Client: The target is a phosphotyrosine protein phosphatase I domain-containing protein from leotiomyceta.

Target sequence: MTDSNNISVLFVCLGNICRSTMAEGVFRSLAKSNPRIGEVDSAGTGAYHTLDPPDYRTMATLRKHSITDYDHGARQVRGEDFHNFDYIFAMDHYNLRDLQRLQNKVNNKGPKSKANLMLFGEFGGKKQAEEVGDPYYGADNGFEVVFEQVSRFSRNFLDEVVNKKQ

Starting nanobody, numbered sequentially: EVQLQASGGGFVQPGGSLRLSCAASGSLSGVFAIGWFRQAPGKEREFVSAIIISRPGLSYYADSVKGRFTISRDNSKNTVYLQMNSLRAEDTATYYCAPRDRFSSSGEYSYWGQGTQVTVSS

In silico complex, binder last:
Amino acid sequence: MTDSNNISVLFVCLGNICRSTMAEGVFRSLAKSNPRIGEVDSAGTGAYHTLDPPDYRTMATLRKHSITDYDHGARQVRGEDFHNFDYIFAMDHYNLRDLQRLQNKVNNKGPKSKANLMLFGEFGGKKQAEEVGDPYYGADNGFEVVFEQVSRFSRNFLDEVVNKKQ
Amino acid sequence: EVQLQASGGGFVQPGGSLRLSCAASGSLSGVFAIGWFRQAPGKEREFVSAIIISRPGLSYYADSVKGRFTISRDNSKNTVYLQMNSLRAEDTATYYCAPRDRFSSSGEYSYWGQGTQVTVSS
């Protein structure tokens, strides 16, 4: 056994009920038997929905795509997350900005964060990083758009970062 | 309609341990989480810990108890436990367990019951 190769991943959006829970649910499903993936979790930059279950439309979308073993209680990102996770994936640039501010505060208070903080859409397979828009107030098909995006990003991350070293 | 019964409280010295039990009679169908709360005389009820029923091992803790308390579930006995270690005087309170329905209108825990008394004193 060489160095630890278990990669821990945190997905972050605003409320932790729609986008980040969809991403977590999809990623857990794709990585279910992957021995290189450690802790997988999600959180929000705001505290609007603390301990709420995922939005029912997120859960319905996951079930429609045969992901039925996922659940979550909403929580806010904490400073300790920057020491516990190898990757922290923001859904959009507002999330990223808030996380950058928190990471800077963490780095100023003590040991530096180990977390690689970026947009999840860096793994979109395109030249420019994609944002995952908030479907909360939009039409229901917005949840299918989020599902497609986070599925593609998850597969690309697994292929490019986790599984690339045969 | 689940009924929860908290038990396992008692008198313990500082630094000691207790294990509380929250036994469910009836189905946990529709229950999102089971939470532990506590209330000391003259104080408001405060959150201690919660476990998500549909995903074993997914649990949450108040900052004041993190690292000292562990919530767990025994599916075979339909019971949720709160293991309390390194107890301090400020942990003295009546402890309640309560269910949270997935679809409750306010997202609140309901049916607090009688609770179980924990007293930490030398």

Consultant: Every structure and binding outcome here is predicted by a model rather than measured.

Client: The first variant makes G57D, L58R and S106R in the binder. L58 in CDR2 rests against target H72, while the other two have no lasting contact. What happens?

Consultant: It ranks higher and becomes the baseline, the design that takes further edits. R58 forms salt bridges with target E24 and D41 and a hydrogen bond to H72, despite lying near the positive R28. D57 and R106 make no stable contact, so R58 plausibly drives the gain, though its effect isn't isolated.

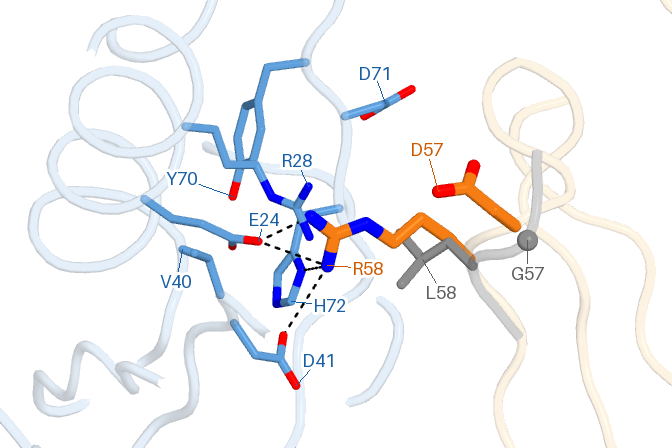
L58R and G57D near target E24, R28, D41 and H72, with old side chains gray, new ones orange and target residues blue. These views use one predicted model apiece and draw its polar contacts as dashes; only those that persist from model to model count as bonds in the text.

Client: What about S54G? This CDR2 serine hydrogen-bonds to target D71.

Consultant: Predicted affinity decreases sharply, and the model finds no reliable placement for the binder. Glycine removes the hydroxyl and adds backbone flexibility, either of which could loosen the loop's hold on D71.

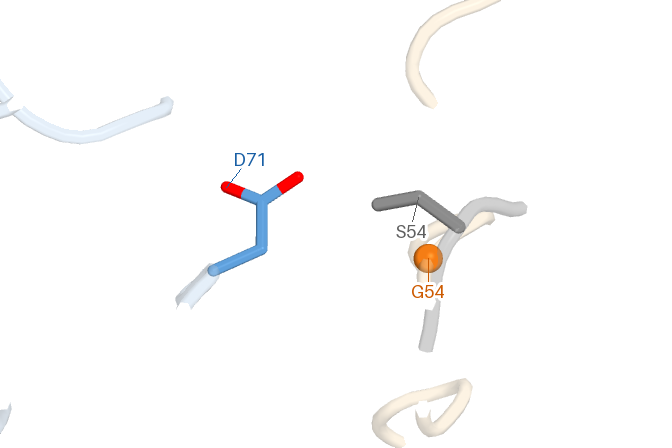
S54G laid onto the earlier design's pose, beside target D71.

Client: F32 in CDR1 lies against target D52, P53 and H72. How does F32W fare?

Consultant: It is computed to be unfavorable. Tryptophan keeps those partners, reaches target D71 and hydrogen-bonds to the L51 backbone. The contacts don't explain the loss, and touching more of the target is evidently no guarantee of improvement.

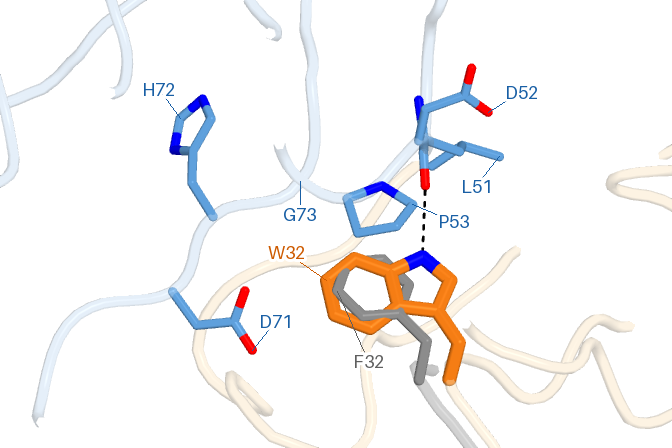
F32W among target L51, D52, P53, D71 and H72.

Client: And Y109F, where the CDR3 tyrosine just grazes target L51?

Consultant: It is predicted to stabilize the complex, so it joins the baseline. F109 and binder A50 now both pack against L51, and binder R55 forms a salt bridge with target E24. Shedding the polar hydroxyl probably lets the ring settle against the hydrophobic leucine.

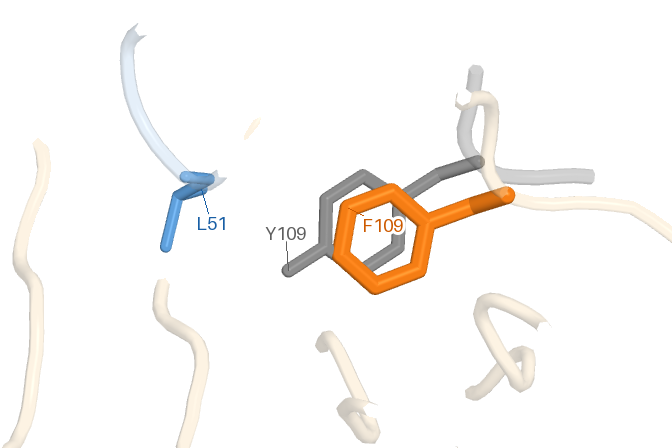
Y109F beside target L51.

Client: R100 in CDR3 contacts target L51 and D52, hydrogen-bonding to the former's backbone and pairing with the latter's charge. What does R100H do?

Consultant: The variant is less likely to bind, by the model. Histidine only brushes target L51 and P53, and binder A50 loses L51. Shorter and mostly neutral, histidine seems unable to replace either of arginine's polar links.

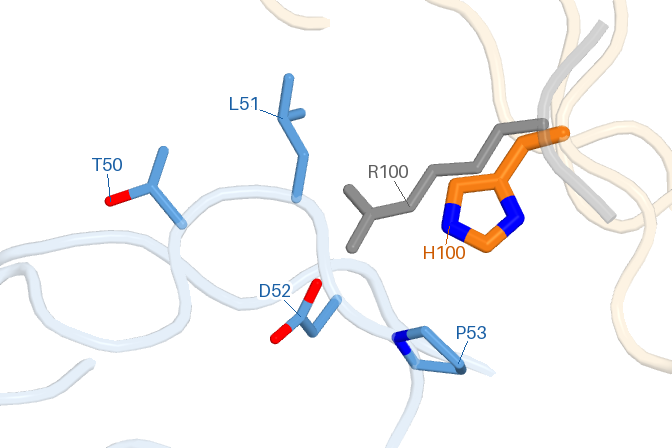
R100H near target L51, D52 and P53.

Client: F103S changes a CDR3 residue with no persistent target contact. Does it matter?

Consultant: Predicted affinity increases, and the edit is carried forward. S103 also has no regular partner, but CDR2 rearranges. Binder R55 gains a salt bridge to target D41 and packing against H72, while binder R58 leaves target R28, E39 and V40 and settles against G73. The effect appears indirect, and the contacts don't show how it arises.

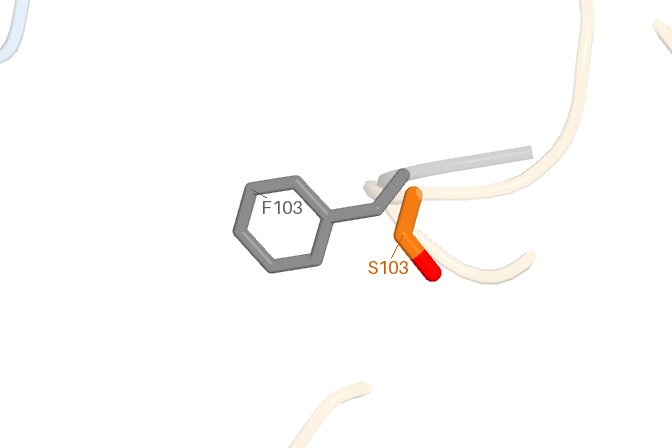
F103S, with no target residue close enough to be drawn.

Client: Binder R55 now bridges to target E24 and D41, sits near R28, and hydrogen-bonds to H72 and the D71 backbone. What about R55K?

Consultant: It ranks lower. Lysine makes just a hydrogen bond to the target's D69 backbone, while binder R58 takes over E24 and H72. Positive charge alone seems insufficient, probably because arginine's broad guanidinium group can engage several partners at once.

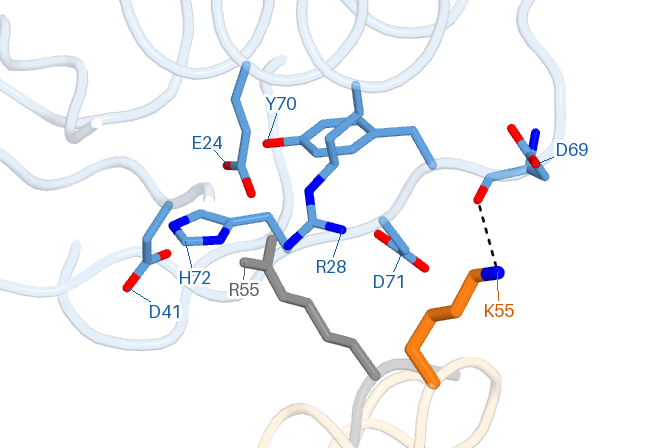
R55K near target E24, D41, D69, D71 and H72.

Client: Suppose R55H, R100G and F109L come together. R55 pairs with target E24 and D41, R100 pairs with D52, and F109 leans on L51.

Consultant: That is predicted to destabilize the complex greatly, and no dependable binding arrangement emerges. Losing both arginines' salt bridges is a likely cause, although the three edits can't be separated.

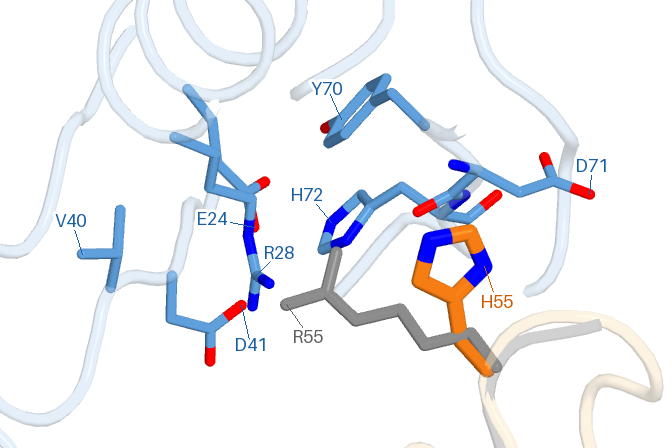
R55H laid onto the earlier design's pose, near target E24, D41, D71 and H72.

Client: What does R55Q do alone, replacing the arginine that links target E24, D41, D71 and H72?

Consultant: Predicted affinity decreases steeply. Glutamine merely rests against D71. Binder F32 and I52 also reach D71, and R58 picks up E24, without making up the loss. Since lysine costs less, both charge and shape probably count here.

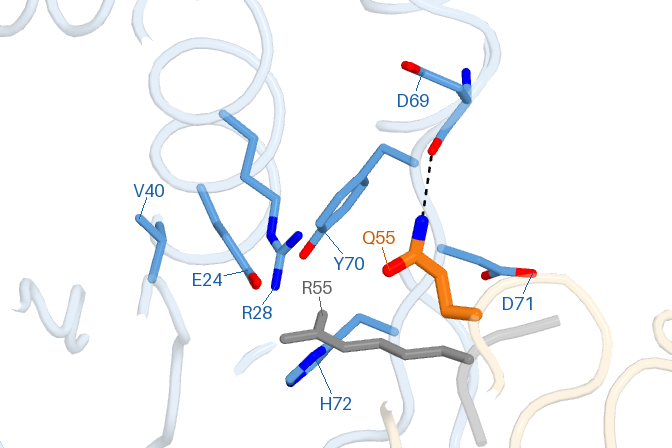
R55Q near target E24, R28, D71 and H72.

Client: A50 in CDR2 touches target L51. How does A50L compare with the baseline?

Consultant: It ranks far lower. Leucine still touches L51, but binder R55 loses its links to target D41 and H72, and binder R58 comes near the like-charged target R28. The extra bulk may shift the binder enough to disturb that polar network.

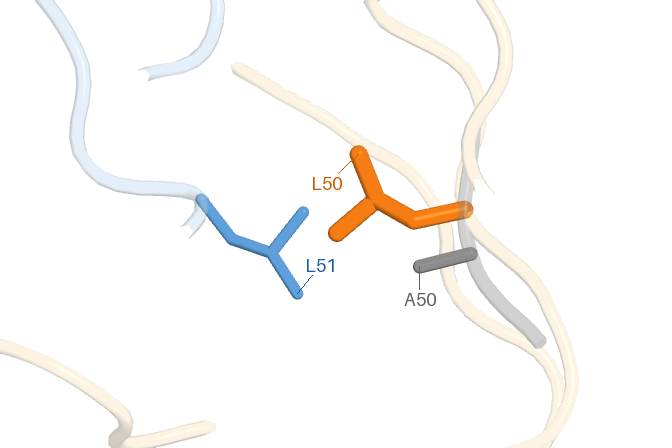
A50L beside target L51.

Client: Next are S54D, R55Y and R58L. S54 bonds to target D71, R55 bridges to E24 and D41, and R58 lies along G73 and R75.

Consultant: This variant is much less likely to bind, by the model, which cannot place it with confidence. Aspartate may repel D71, and tyrosine cannot make arginine's salt bridges, but each edit's share is unknown.

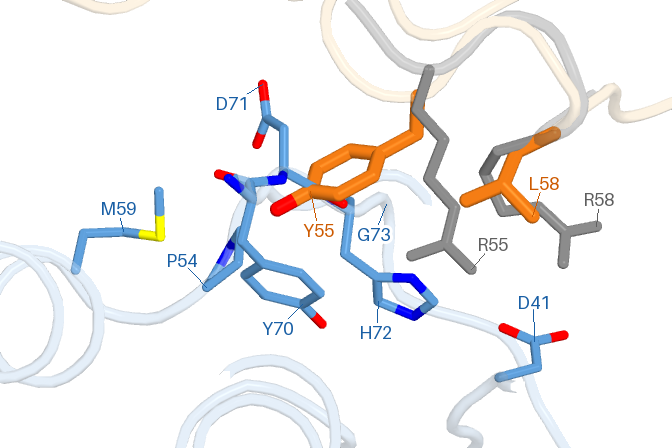
R55Y and R58L laid onto the earlier design's pose, near target D41, D71, H72 and G73.

Client: And S54R, R106L and F109L? S54 has its bond to target D71, R106 in CDR3 skims D52, and F109 sits against L51.

Consultant: Predicted affinity is essentially unchanged, so the baseline stays. R54 forms a salt bridge with target D71 and a hydrogen bond to the T68 backbone. L106 grazes L51, while L109 and framework F47 lose their hold on it. A gain at D71 may offset poorer packing at L51.

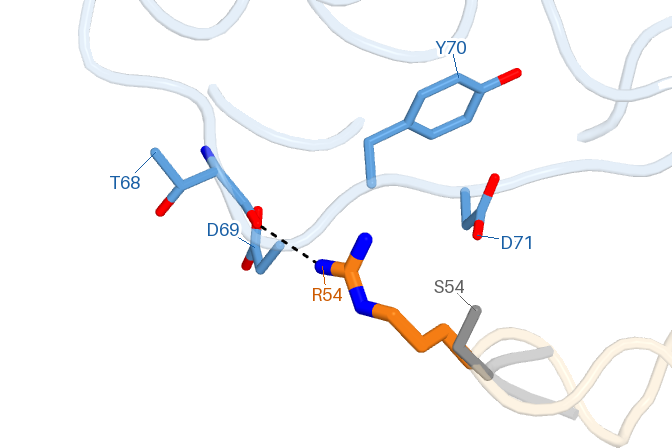
S54R near target T68, D69 and D71.

Client: What about F32S, R55Y and R58K? F32 covers target D52, P53 and H72, R55 pairs with E24 and D41, and R58 contacts G73 and R75.

Consultant: The combination is computed to be highly unfavorable, with no trustworthy bound structure. Removing both the F32 ring and the R55 salt bridges could account for that, though no single edit can be blamed.

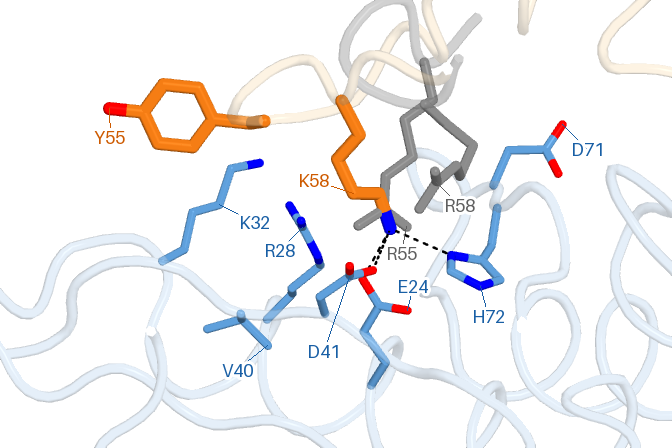
R58K and R55Y near target E24, R28, D41 and H72.

Client: I52 in CDR2 rests on target G73. What follows from I52L?

Consultant: It is predicted to destabilize the complex. Leucine keeps G73 and adds target H72, but binder R55 loses H72 and D41. New salt bridges, from binder R58 to target E24 and binder D63 to target R78, don't compensate. Leucine's different branching may crowd R55 away from H72.

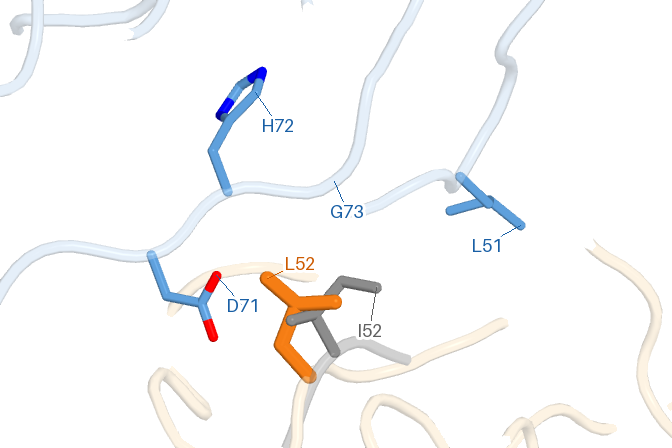
I52L near target L51, H72 and G73.

Client: Consider S54D, R58L and R102P. S54 bonds to target D71, R58 touches G73 and R75, and R102 in CDR3 lies on P53 while bridging to D71.

Consultant: The variant ranks much lower, and its position on the target is unresolved. Plausibly D71 suffers from losing two partners and facing a new negative charge. Proline may also distort CDR3.

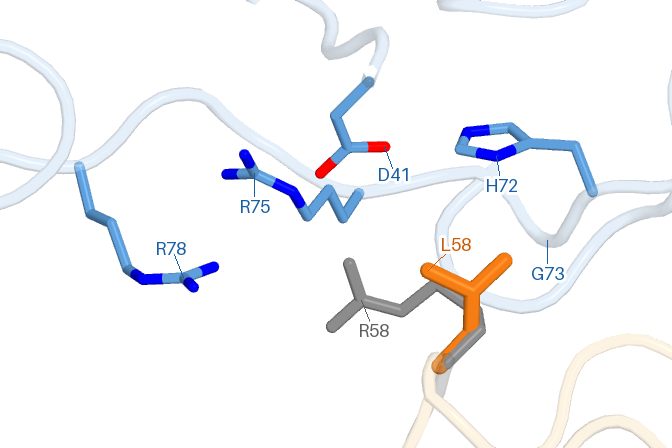
R58L laid onto the earlier design's pose, near target G73, R75 and R78.

Client: How about S54F, R100Y and G107M? S54 engages target D71, R100 holds L51 and D52, and G107 in CDR3 lightly touches D52.

Consultant: Predicted affinity decreases greatly, with no convincing docked arrangement to inspect. The edits probably sacrifice polar links to both aspartates while adding bulk that is hard to accommodate.

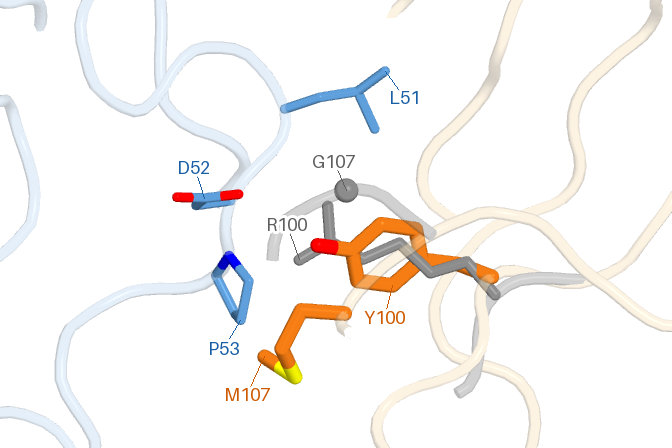
R100Y and G107M laid onto the earlier design's pose, near target L51, D52 and P53.

Client: And I52N, R55N and R100Y? I52 meets target G73, R55 pairs with E24 and D41, and R100 pairs with D52.

Consultant: By the model, this variant is far less likely to bind, and its placement is uncertain. Neutralizing both arginines is a reasonable explanation, consistent with the single edits at those sites, though I52N may contribute.

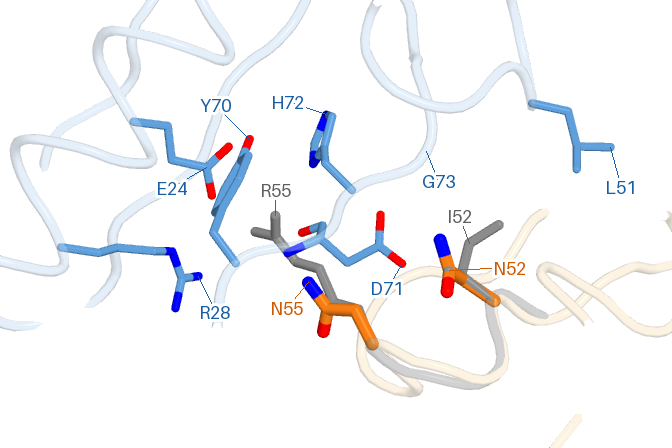
R55N and I52N laid onto the earlier design's pose, near target E24, D71, H72 and G73.

Client: Which design comes out best overall?

Consultant: The one carrying G57D, L58R, F103S, S106R and Y109F. It ranks far higher than the start, with moderate confidence in its predicted interface.

Its sequence: EVQLQASGGGFVQPGGSLRLSCAASGSLSGVFAIGWFRQAPGKEREFVSAIIISRPDRSYYADSVKGRFTISRDNSKNTVYLQMNSLRAEDTATYYCAPRDRSSSRGEFSYWGQGTQVTVSS

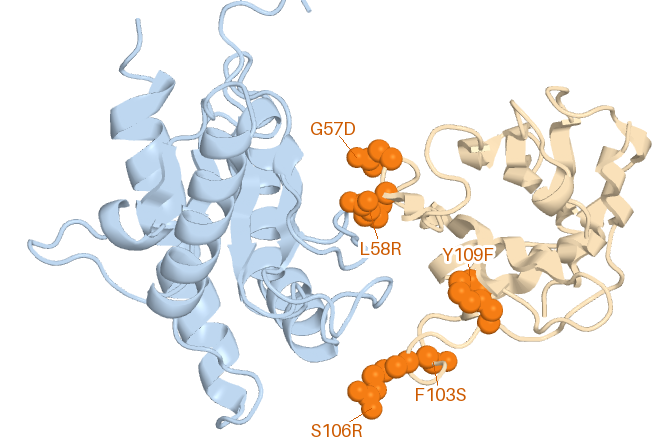
The whole final complex, with the target pale blue, the binder pale orange and side chains that differ from the start as orange spheres.

Client: So what does this target want from a binder?

Consultant: The predictions favor arginines facing its acidic residues: binder R55 at target E24 and D41, R100 at D52, and R102 at D71. The case is strongest for R55, where even lysine falls short, whereas R102 is never changed alone. Binder position 54 appears to need a hydrogen-bond donor for D71, either serine or possibly arginine.

They also favor closely fitted packing on the target's loops. Binder F47, a small A50, Y60 and a nonpolar F109 ring gather around target L51, with Y60 also hydrogen-bonding to the G73 and A74 backbone. Binder F32 covers target D52, P53 and H72, while I52 and R58 meet G73. Away from direct contact, serine is preferred to phenylalanine at binder position 103.

The predictions argue against replacing R55 or R100, putting glycine at 54, enlarging A50 or F32, or changing the branching of I52. An acid facing target D71 also looks unfavorable, though it appears only alongside other edits. Be especially wary of added packing that pulls binder R55 away from its partners.